Substitutions in a minibinder against a Psychromonas peroxiredoxin family protein

The target is a peroxiredoxin family protein from Psychromonas.

Target sequence: MMIKYINADHLQDLMEAKKTCILNIVAAWCTDCTEQAKNVHSFAHSFTEKGISVFQINVQDEKNLFISPLHQQLTCLFGGHGFPRTILIKQGKIVDADNIEVISKKQLAQLADKFKKQLNLD

Starting binder sequence: QTMAEEAVELADQAYGVAVRLGNEELQGYLANARESVLTDPESDTPGVRAMLRKILEDVRREDAEERAAQ

Here is the predicted structure of the unmutated complex.
């Protein structure tokens, strides 16, 4: 399983358990997020084959309306508005969260290279 | 109909269109989404279903445009 879809409680548990993973924060109304879906499989596969989990969480079903207060709180923790946001988490800490609207295959390949260097992977 | 059944139906419909379009990235994404909702109930959320509906609408539009251009 290359991208696991999670809810806010699961994300909170991952952070508390000090997991190392990649998190993709999306909003269901966001066109850029559905365009990213058309290109993101190879990005995710390159990490899961190396034992790094890739998670995705939807935080808004409708524009500017968070699914719950916890979804809003977690979105703010990771840098706030701006979807899709692709984040590297190391041992429960936010290492790199400034990757907004990384959508194309080329952009995702470049992001994968950056994250692999930050994770010290080949 | 359960939530998991709807998500699986949406993913399967979009997958069929993705095959016709030759979009292997989306095929992989949809197969993974399908497996996720079947094996982990926490992964089947209203947001996931909304995204799958949006993807299905988008690929149907792309497919129709491709057929019209031929």
């Amino acid at each position: 399983m290359m991208i696991k879809y999670i809810n806010a409680d699961h994300l909170q548990d991952l952070m508390e358990a000090k997991k190392t993973c990649i998190l993709n924060i999306v909003a269901a109304w966001c066109t850029d997020c559905t365009e990213q879906a058309k290109n993101v499989h190879s990005f995710a596969h390159s990490f899961t084959e190396k034992g790094i989990s890739v998670f995705q969480i939807n935080v808004q079903d409708e524009k500017n309306l968070f699914i719950s207060p916890l979804h809003q709180q977690l979105t703010c923790l990771f840098g706030g508005h701006g979807f899709p946001r692709t984040i590297l988490i190391k041992q429960g800490k936010i290492v790199d969260a400034d990757n907004i609207e990384v959508i194309s295959k080329k952009q995702l390949a470049q992001l994968a290279d950056k994250f692999k260097k930050q994770l010290n992977l080949d | 109909q359960t939530m998991a059944e709807e998500a699986v139906e949406l993913a399967d419909q979009a997958y069929g269109v993705a095959v016709r379009l030759g979009n292997e990235e989306l095929q992989g994404y949809l197969a993974n989404a399908r497996e996720s909702v079947l094996t982990d109930p926490e992964s089947d959320t209203p947001g996931v279903r909304a995204m799958l509906r949006k993807i299905l609408e988008d690929v149907r539009r792309e497919d129709a445009e491709e057929r019209a251009a031929q």

All structures and binding effects here are computed rather than measured, and they may be mistaken.

Think of the first substitution, p.Gly47Arg, as a predicted downgrade to binding. Gly47, in the binder's third helix, only grazes target Ala28, Asn58 and Asp61. Arginine could in principle pair with that aspartate, but the variant cannot be placed reliably on the target. A long, charged side chain may be hard to accommodate here.

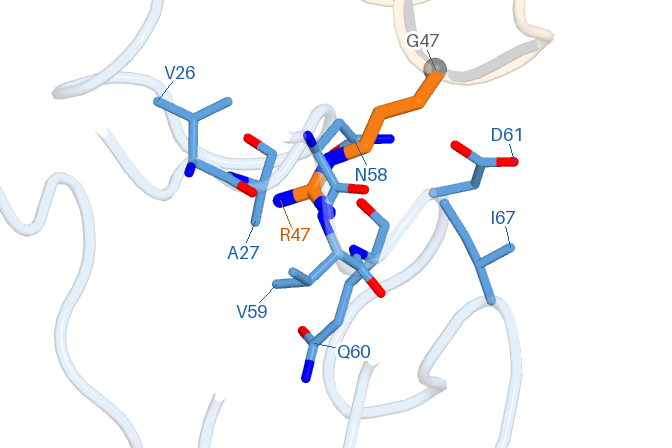
The p.Gly47Arg variant laid onto the parent's pose near target Asn58 and Asp61, with the old residue gray, the new one orange and the target's residues blue. The close-ups each come from a single predicted structure, whose polar contacts are dashed; some don't hold up in repeat predictions, and the text doesn't count them.

All told, the p.Tyr29Ile variant is predicted to bind the target more weakly. Tyr29, in the binder's second helix, lies against target Ile3, Tyr5, Ala37 and Val40 and hydrogen-bonds to Tyr5 and Gln56. With isoleucine, the binding mode becomes uncertain. The shorter, branched side chain probably cannot replace the ring, and it has no hydroxyl.

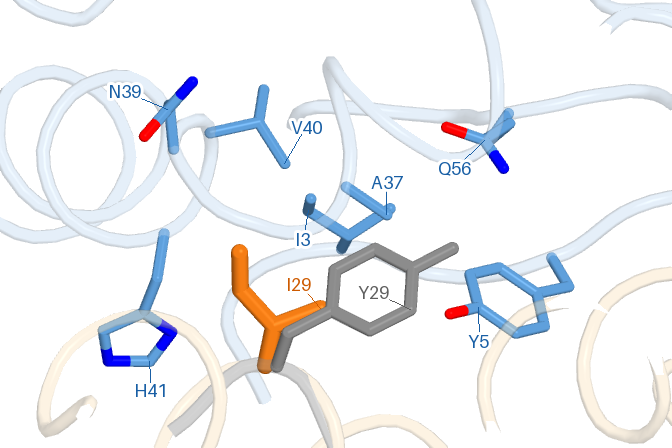
The p.Tyr29Ile variant laid onto the parent's pose, with target Ile3, Tyr5, Val40 and Gln56.

If p.Glu25Tyr is applied to the binder, binding is expected to go down. Glu25, in the second helix, hydrogen-bonds to the backbone of target His41 and Ser42 and to the Ser42 side chain, and forms a salt bridge with Lys105. No dependable complex emerges with tyrosine, whose ring may be too bulky for this polar site.

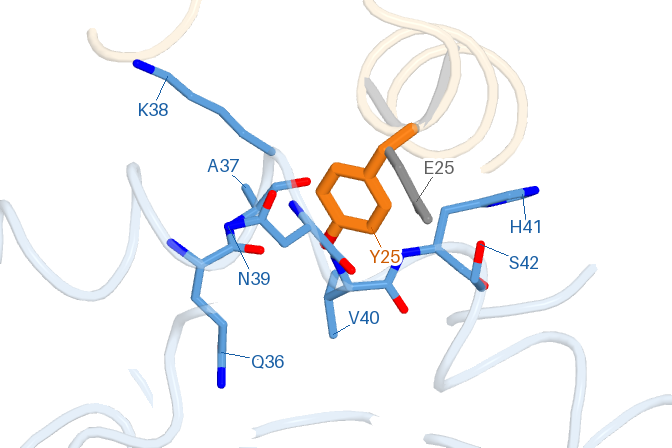
The p.Glu25Tyr variant laid onto the parent's pose, with target Lys38, Asn39, His41 and Ser42.

The p.Thr39Val/p.Gly47Lys variant is predicted to leave this binder less able to bind the target. In the parent sequence, Thr39 of the second helix just brushes target Met1, and Gly47 has only glancing contacts. The variant's position on the target is unresolved, and this design alone cannot separate the lost hydroxyl from the added lysine.

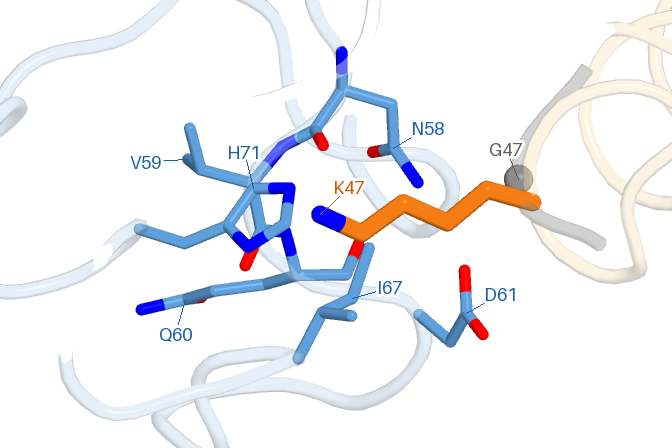
The p.Gly47Lys substitution of the double variant, laid onto the parent's pose near target Asn58, Asp61 and Ile67.

Think of p.Asn32Gln as a downgrade to modelled binding. Binder Asn32, in the second helix, rests against the target's N-terminus and hydrogen-bonds to the backbone of Met2 and Ile3. Glutamine keeps the amide, yet gives no trustworthy arrangement. Its extra methylene may carry the amide past those backbone partners.

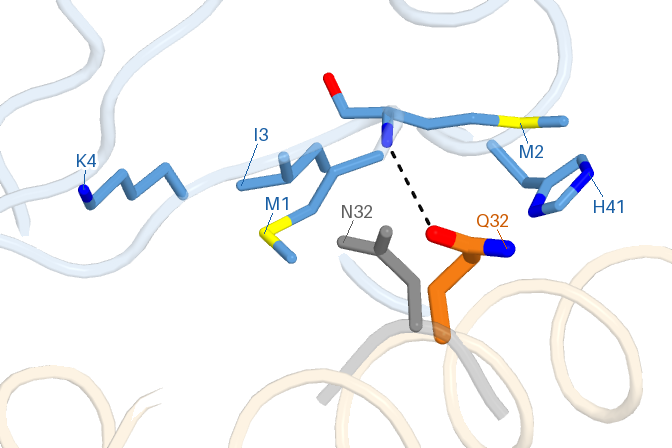
The p.Asn32Gln substitution beside target Met1, Met2 and Ile3.

All told, p.Gly47Lys on its own is computed to bind the target more weakly. Glycine's light contact with target Ala28, Asn58 and Asp61 again gives way to an uncertain pose. Lysine is thus enough to cause a loss without p.Thr39Val, and like arginine it shows no benefit from the nearby aspartate.

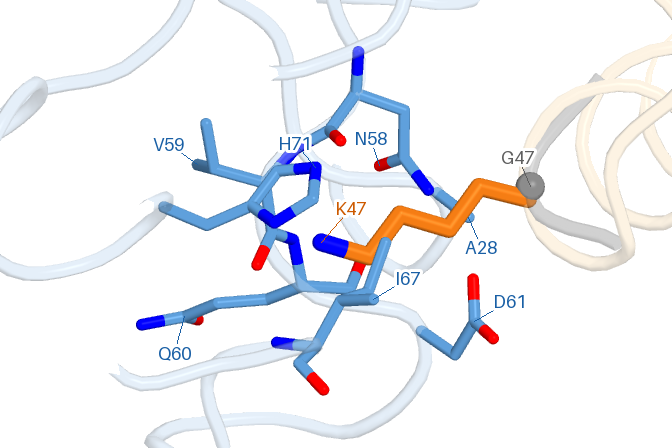
The p.Gly47Lys variant laid onto the parent's pose, with target Ala28, Asn58 and Asp61.

If p.Ser43Lys/p.Ile55Met is applied, predicted binding goes down. Binder Ser43, in the loop between the second and third helices, touches target Tyr5, while Ile55 in the third helix meets target Thr34. Both replacements are longer and more flexible, and the complex is no longer well defined. Either substitution, or both, could be responsible.

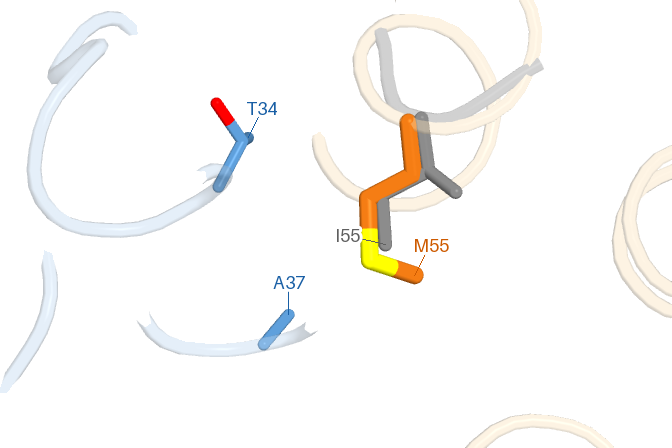
The p.Ile55Met substitution of the double variant, laid onto the parent's pose near target Thr34 and Ala37.

The p.Leu26Trp variant is thought, from the prediction, to be less able to bind the target. Binder Leu26, in the second helix, sits against target Ala37 and Lys38. Tryptophan yields no reliable placement, plausibly because its large ring system does not fit against this target helix. The starting binder is still the parent sequence.

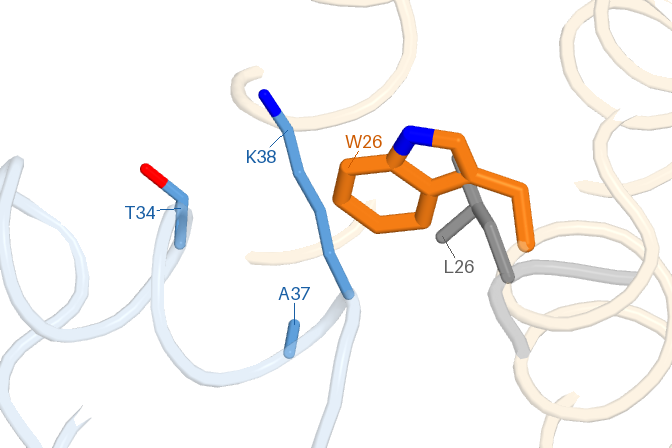
The p.Leu26Trp substitution beside target Thr34, Ala37 and Lys38.

Think of p.Gly47Leu/p.Met51Phe as a large predicted upgrade to binding. In the binder's third helix, Leu47 now reaches target Asn58 and Ile67. Met51 touches target Val26 and Ala28, whereas Phe51 covers Val26, Cys33 and Thr34, a largely nonpolar patch that should suit an aromatic ring.

Contacts shift elsewhere too. Binder Asp44 gains a backbone-to-backbone hydrogen bond with target Tyr5, Ser36 meets the same tyrosine, and Glu42 meets target His10. Binder Asp40 loses its salt bridge to target Lys4, Asn32 leaves Met1, and Ser43 loosens from Tyr5. Neither substitution can be credited separately from this design, and both enter the parent sequence.

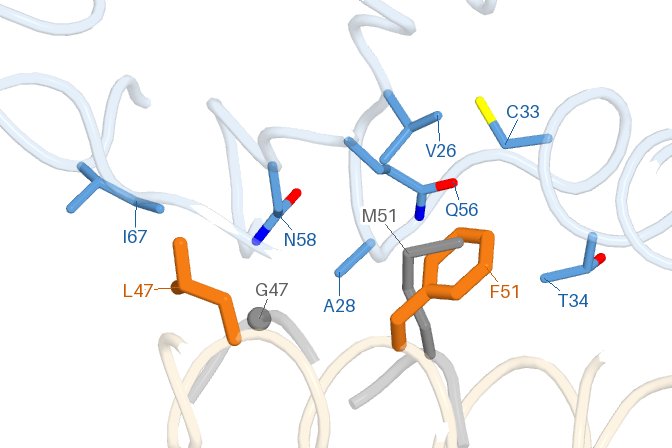
The p.Gly47Leu/p.Met51Phe substitutions with target Val26, Cys33, Thr34, Asn58 and Ile67.

All told, the p.Ser43Thr variant is predicted to bind the target more strongly. Serine and threonine at this binder loop position both merely skim target Tyr5, so the contacts do not explain the gain. The branched side chain might restrict the loop's movement. Thr43 is carried forward.

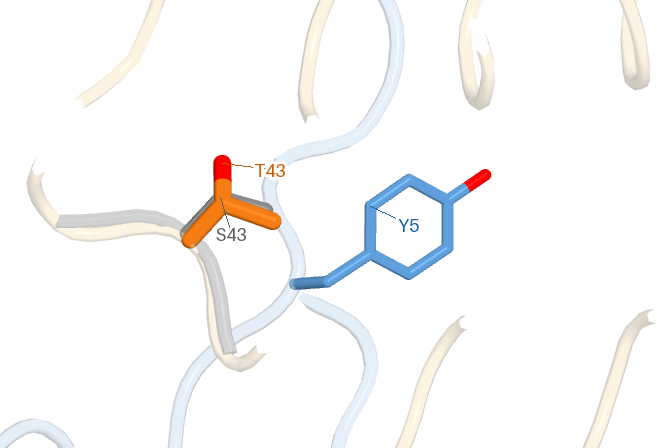
The p.Ser43Thr substitution next to target Tyr5.

If p.Ala33Val is applied, binding is expected to go down sharply. Binder Ala33, in the second helix, sets its methyl group against target Tyr5. With valine, the binder finds no convincing position. The likely reason is too little room against the ring, and valine is also less favorable in a helix.

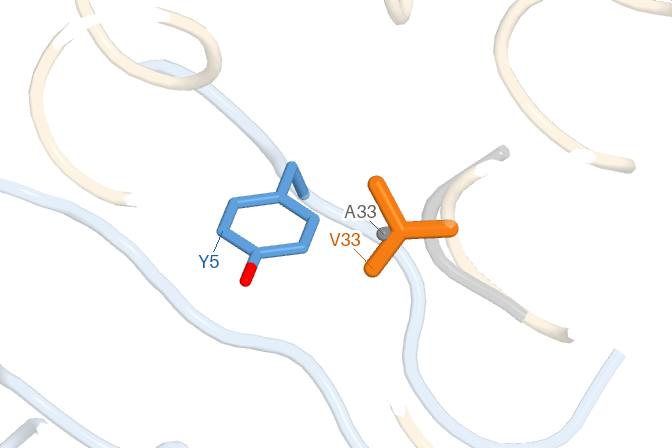
The p.Ala33Val substitution next to target Tyr5.

The p.Thr45Val variant is predicted to leave the binder better able to bind the target. Neither residue, at the start of the binder's third helix, makes lasting contact with the target. Nearby, binder Asp44 gains a hydrogen bond to target Asn7, while Leu47 gains contact with Asn7 and a backbone hydrogen bond to Asn58. The effect is presumably indirect, perhaps through the local shape of the binder. Val45 joins the parent sequence.

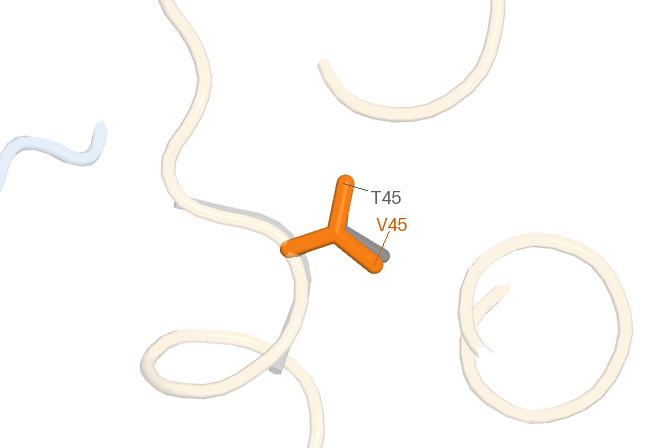
The p.Thr45Val substitution, with no target residue close enough to be drawn.

Think of p.Phe51Leu as a large downgrade to computed binding. Binder Phe51 lies firmly against target Val26, Cys33 and Thr34, but leucine only grazes Tyr5, Ala28, Thr34 and Gln56. The Asn7 and Asn58 interactions gained in the previous design also disappear. Hydrophobicity alone appears insufficient, and the patch seems to need the reach and flat face of the ring.

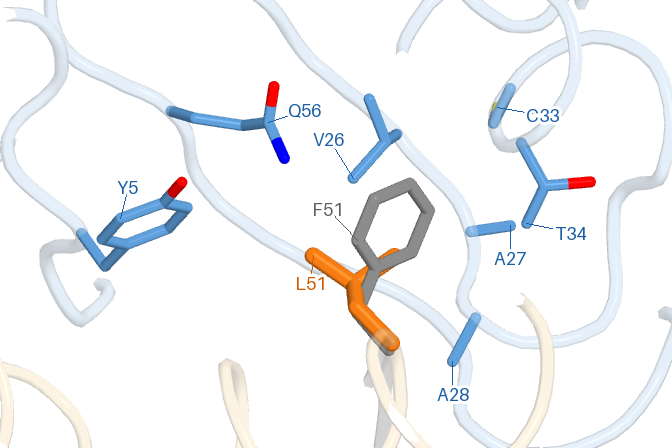
The p.Phe51Leu substitution among target Tyr5, Val26, Ala28, Cys33, Thr34 and Gln56.

All told, the p.Glu25Arg variant is predicted to bind the target far more weakly. Binder Glu25's hydrogen bonds to target His41 and Ser42 are replaced by bonds from arginine to Asn39 and the Lys38 backbone, and a positive charge now sits near target Lys105. New contacts elsewhere, including a hydrogen bond from binder Tyr29 to target Tyr5, do not compensate. Repulsion probably contributes, and so may size, given the tyrosine result.

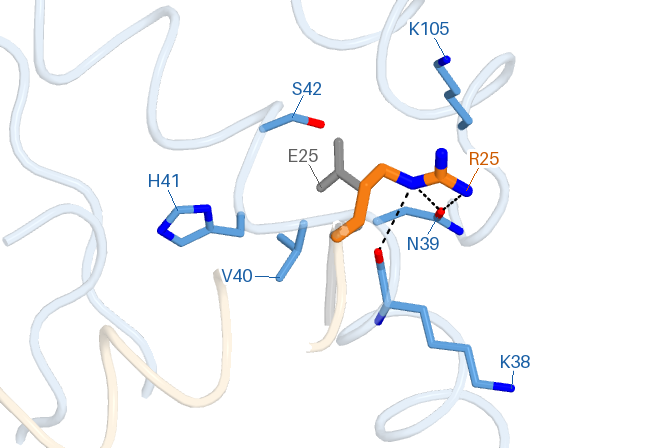
The p.Glu25Arg substitution with target Lys38, Asn39, His41, Ser42 and Lys105.

If p.Leu47Gly is applied, restoring the starting residue, predicted binding goes up. Binder Leu47 touches target Asn7 and Ile67 and has a backbone hydrogen bond to Asn58, whereas glycine only brushes Asn58. Binder Asp44 also loses its hydrogen bond to Asn7. These losses do not explain a gain, though leucine may carry a cost in fit. The result points to Phe51 as the useful half of the earlier pair. Gly47 returns to the parent sequence.

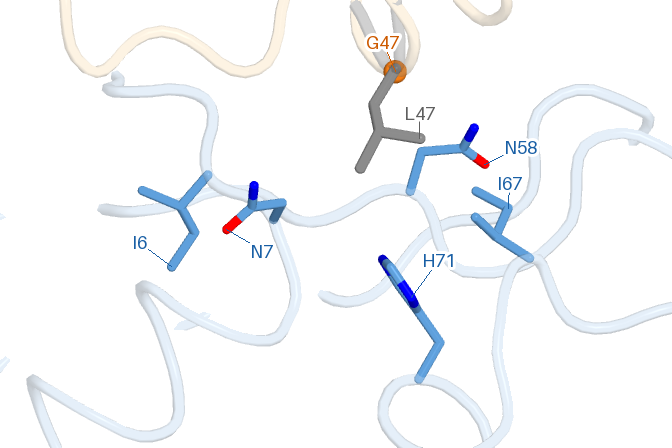
The p.Leu47Gly substitution near target Asn7, Asn58 and Ile67.

The p.Glu25Thr variant is modelled as about equally able to bind the target. Threonine gives up glutamate's hydrogen bonds to target His41 and Ser42 and rests against Lys38, Asn39 and His41, while binder Tyr29 and Asn32 gain contact with His41. Those hydrogen bonds therefore seem replaceable when the side chain is compact. The parent sequence keeps Glu25.

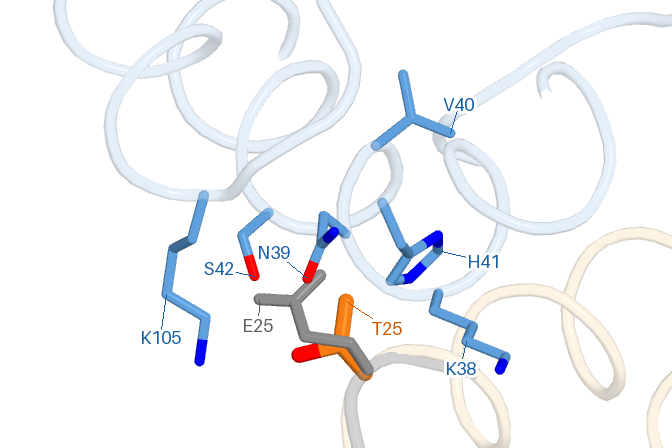
The p.Glu25Thr substitution with target Lys38, Asn39, His41 and Ser42.

Think of p.Glu25Gln/p.Ile55Thr as a roughly neutral change for predicted binding. Binder Gln25 preserves the hydrogen bonds to target His41 and Ser42 without a charge, and Thr55 makes lighter contact with target Thr34 than isoleucine does. Both appear tolerated, although opposing effects could cancel. Neither is carried forward.

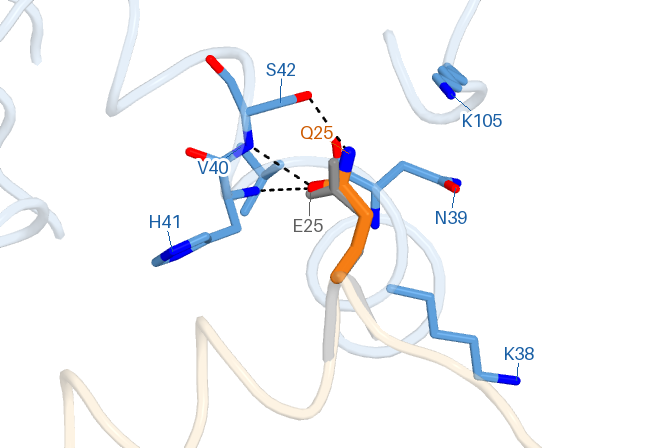
The p.Glu25Gln substitution of the double variant, with target Asn39, His41, Ser42 and Lys105.

The best design overall is p.Ser43Thr/p.Thr45Val/p.Met51Phe. It is predicted to bind far better than the starting binder, and its interface is modelled with confidence.

Final binder sequence: QTMAEEAVELADQAYGVAVRLGNEELQGYLANARESVLTDPETDVPGVRAFLRKILEDVRREDAEERAAQ

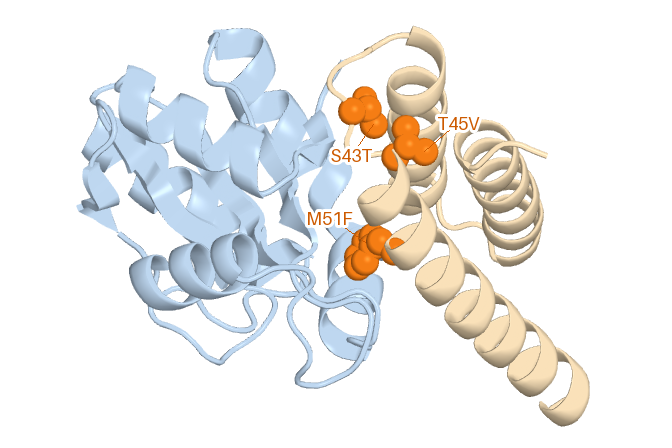
The final complex, with the target pale blue, the binder pale orange and the side chains that differ from the start as orange spheres.

Against this target, the predictions favor a binder anchored by aromatic side chains: Phe51 on target Val26, Cys33 and Thr34, and Tyr29 among target Ile3, Tyr5, Ala37 and Val40, with its hydroxyl bonded to Gln56. Around them they favor close fits, with small Ala33 against target Tyr5, Leu26 against Ala37 and Lys38, and the short amide of Asn32 at the Met2 and Ile3 backbone. Binder position 25 suits a polar residue of modest size, either glutamate, threonine or probably glutamine. Glycine does best of the residues tried at 47, and Thr43 and Val45 help without firm target contacts of their own.

The final model also has binder Asp44 paired with the target Tyr5 backbone, Lys54 and Asp58 hydrogen-bonded to target Thr31 and Thr34 respectively, and Glu62 in a salt bridge with target Lys38, though no substitution tests these positions. The predictions argue against swapping the rings at binder positions 29 and 51 for aliphatic side chains, enlarging 26, 32 or 33, placing tyrosine or arginine at 25, and putting a long, positively charged side chain at 47.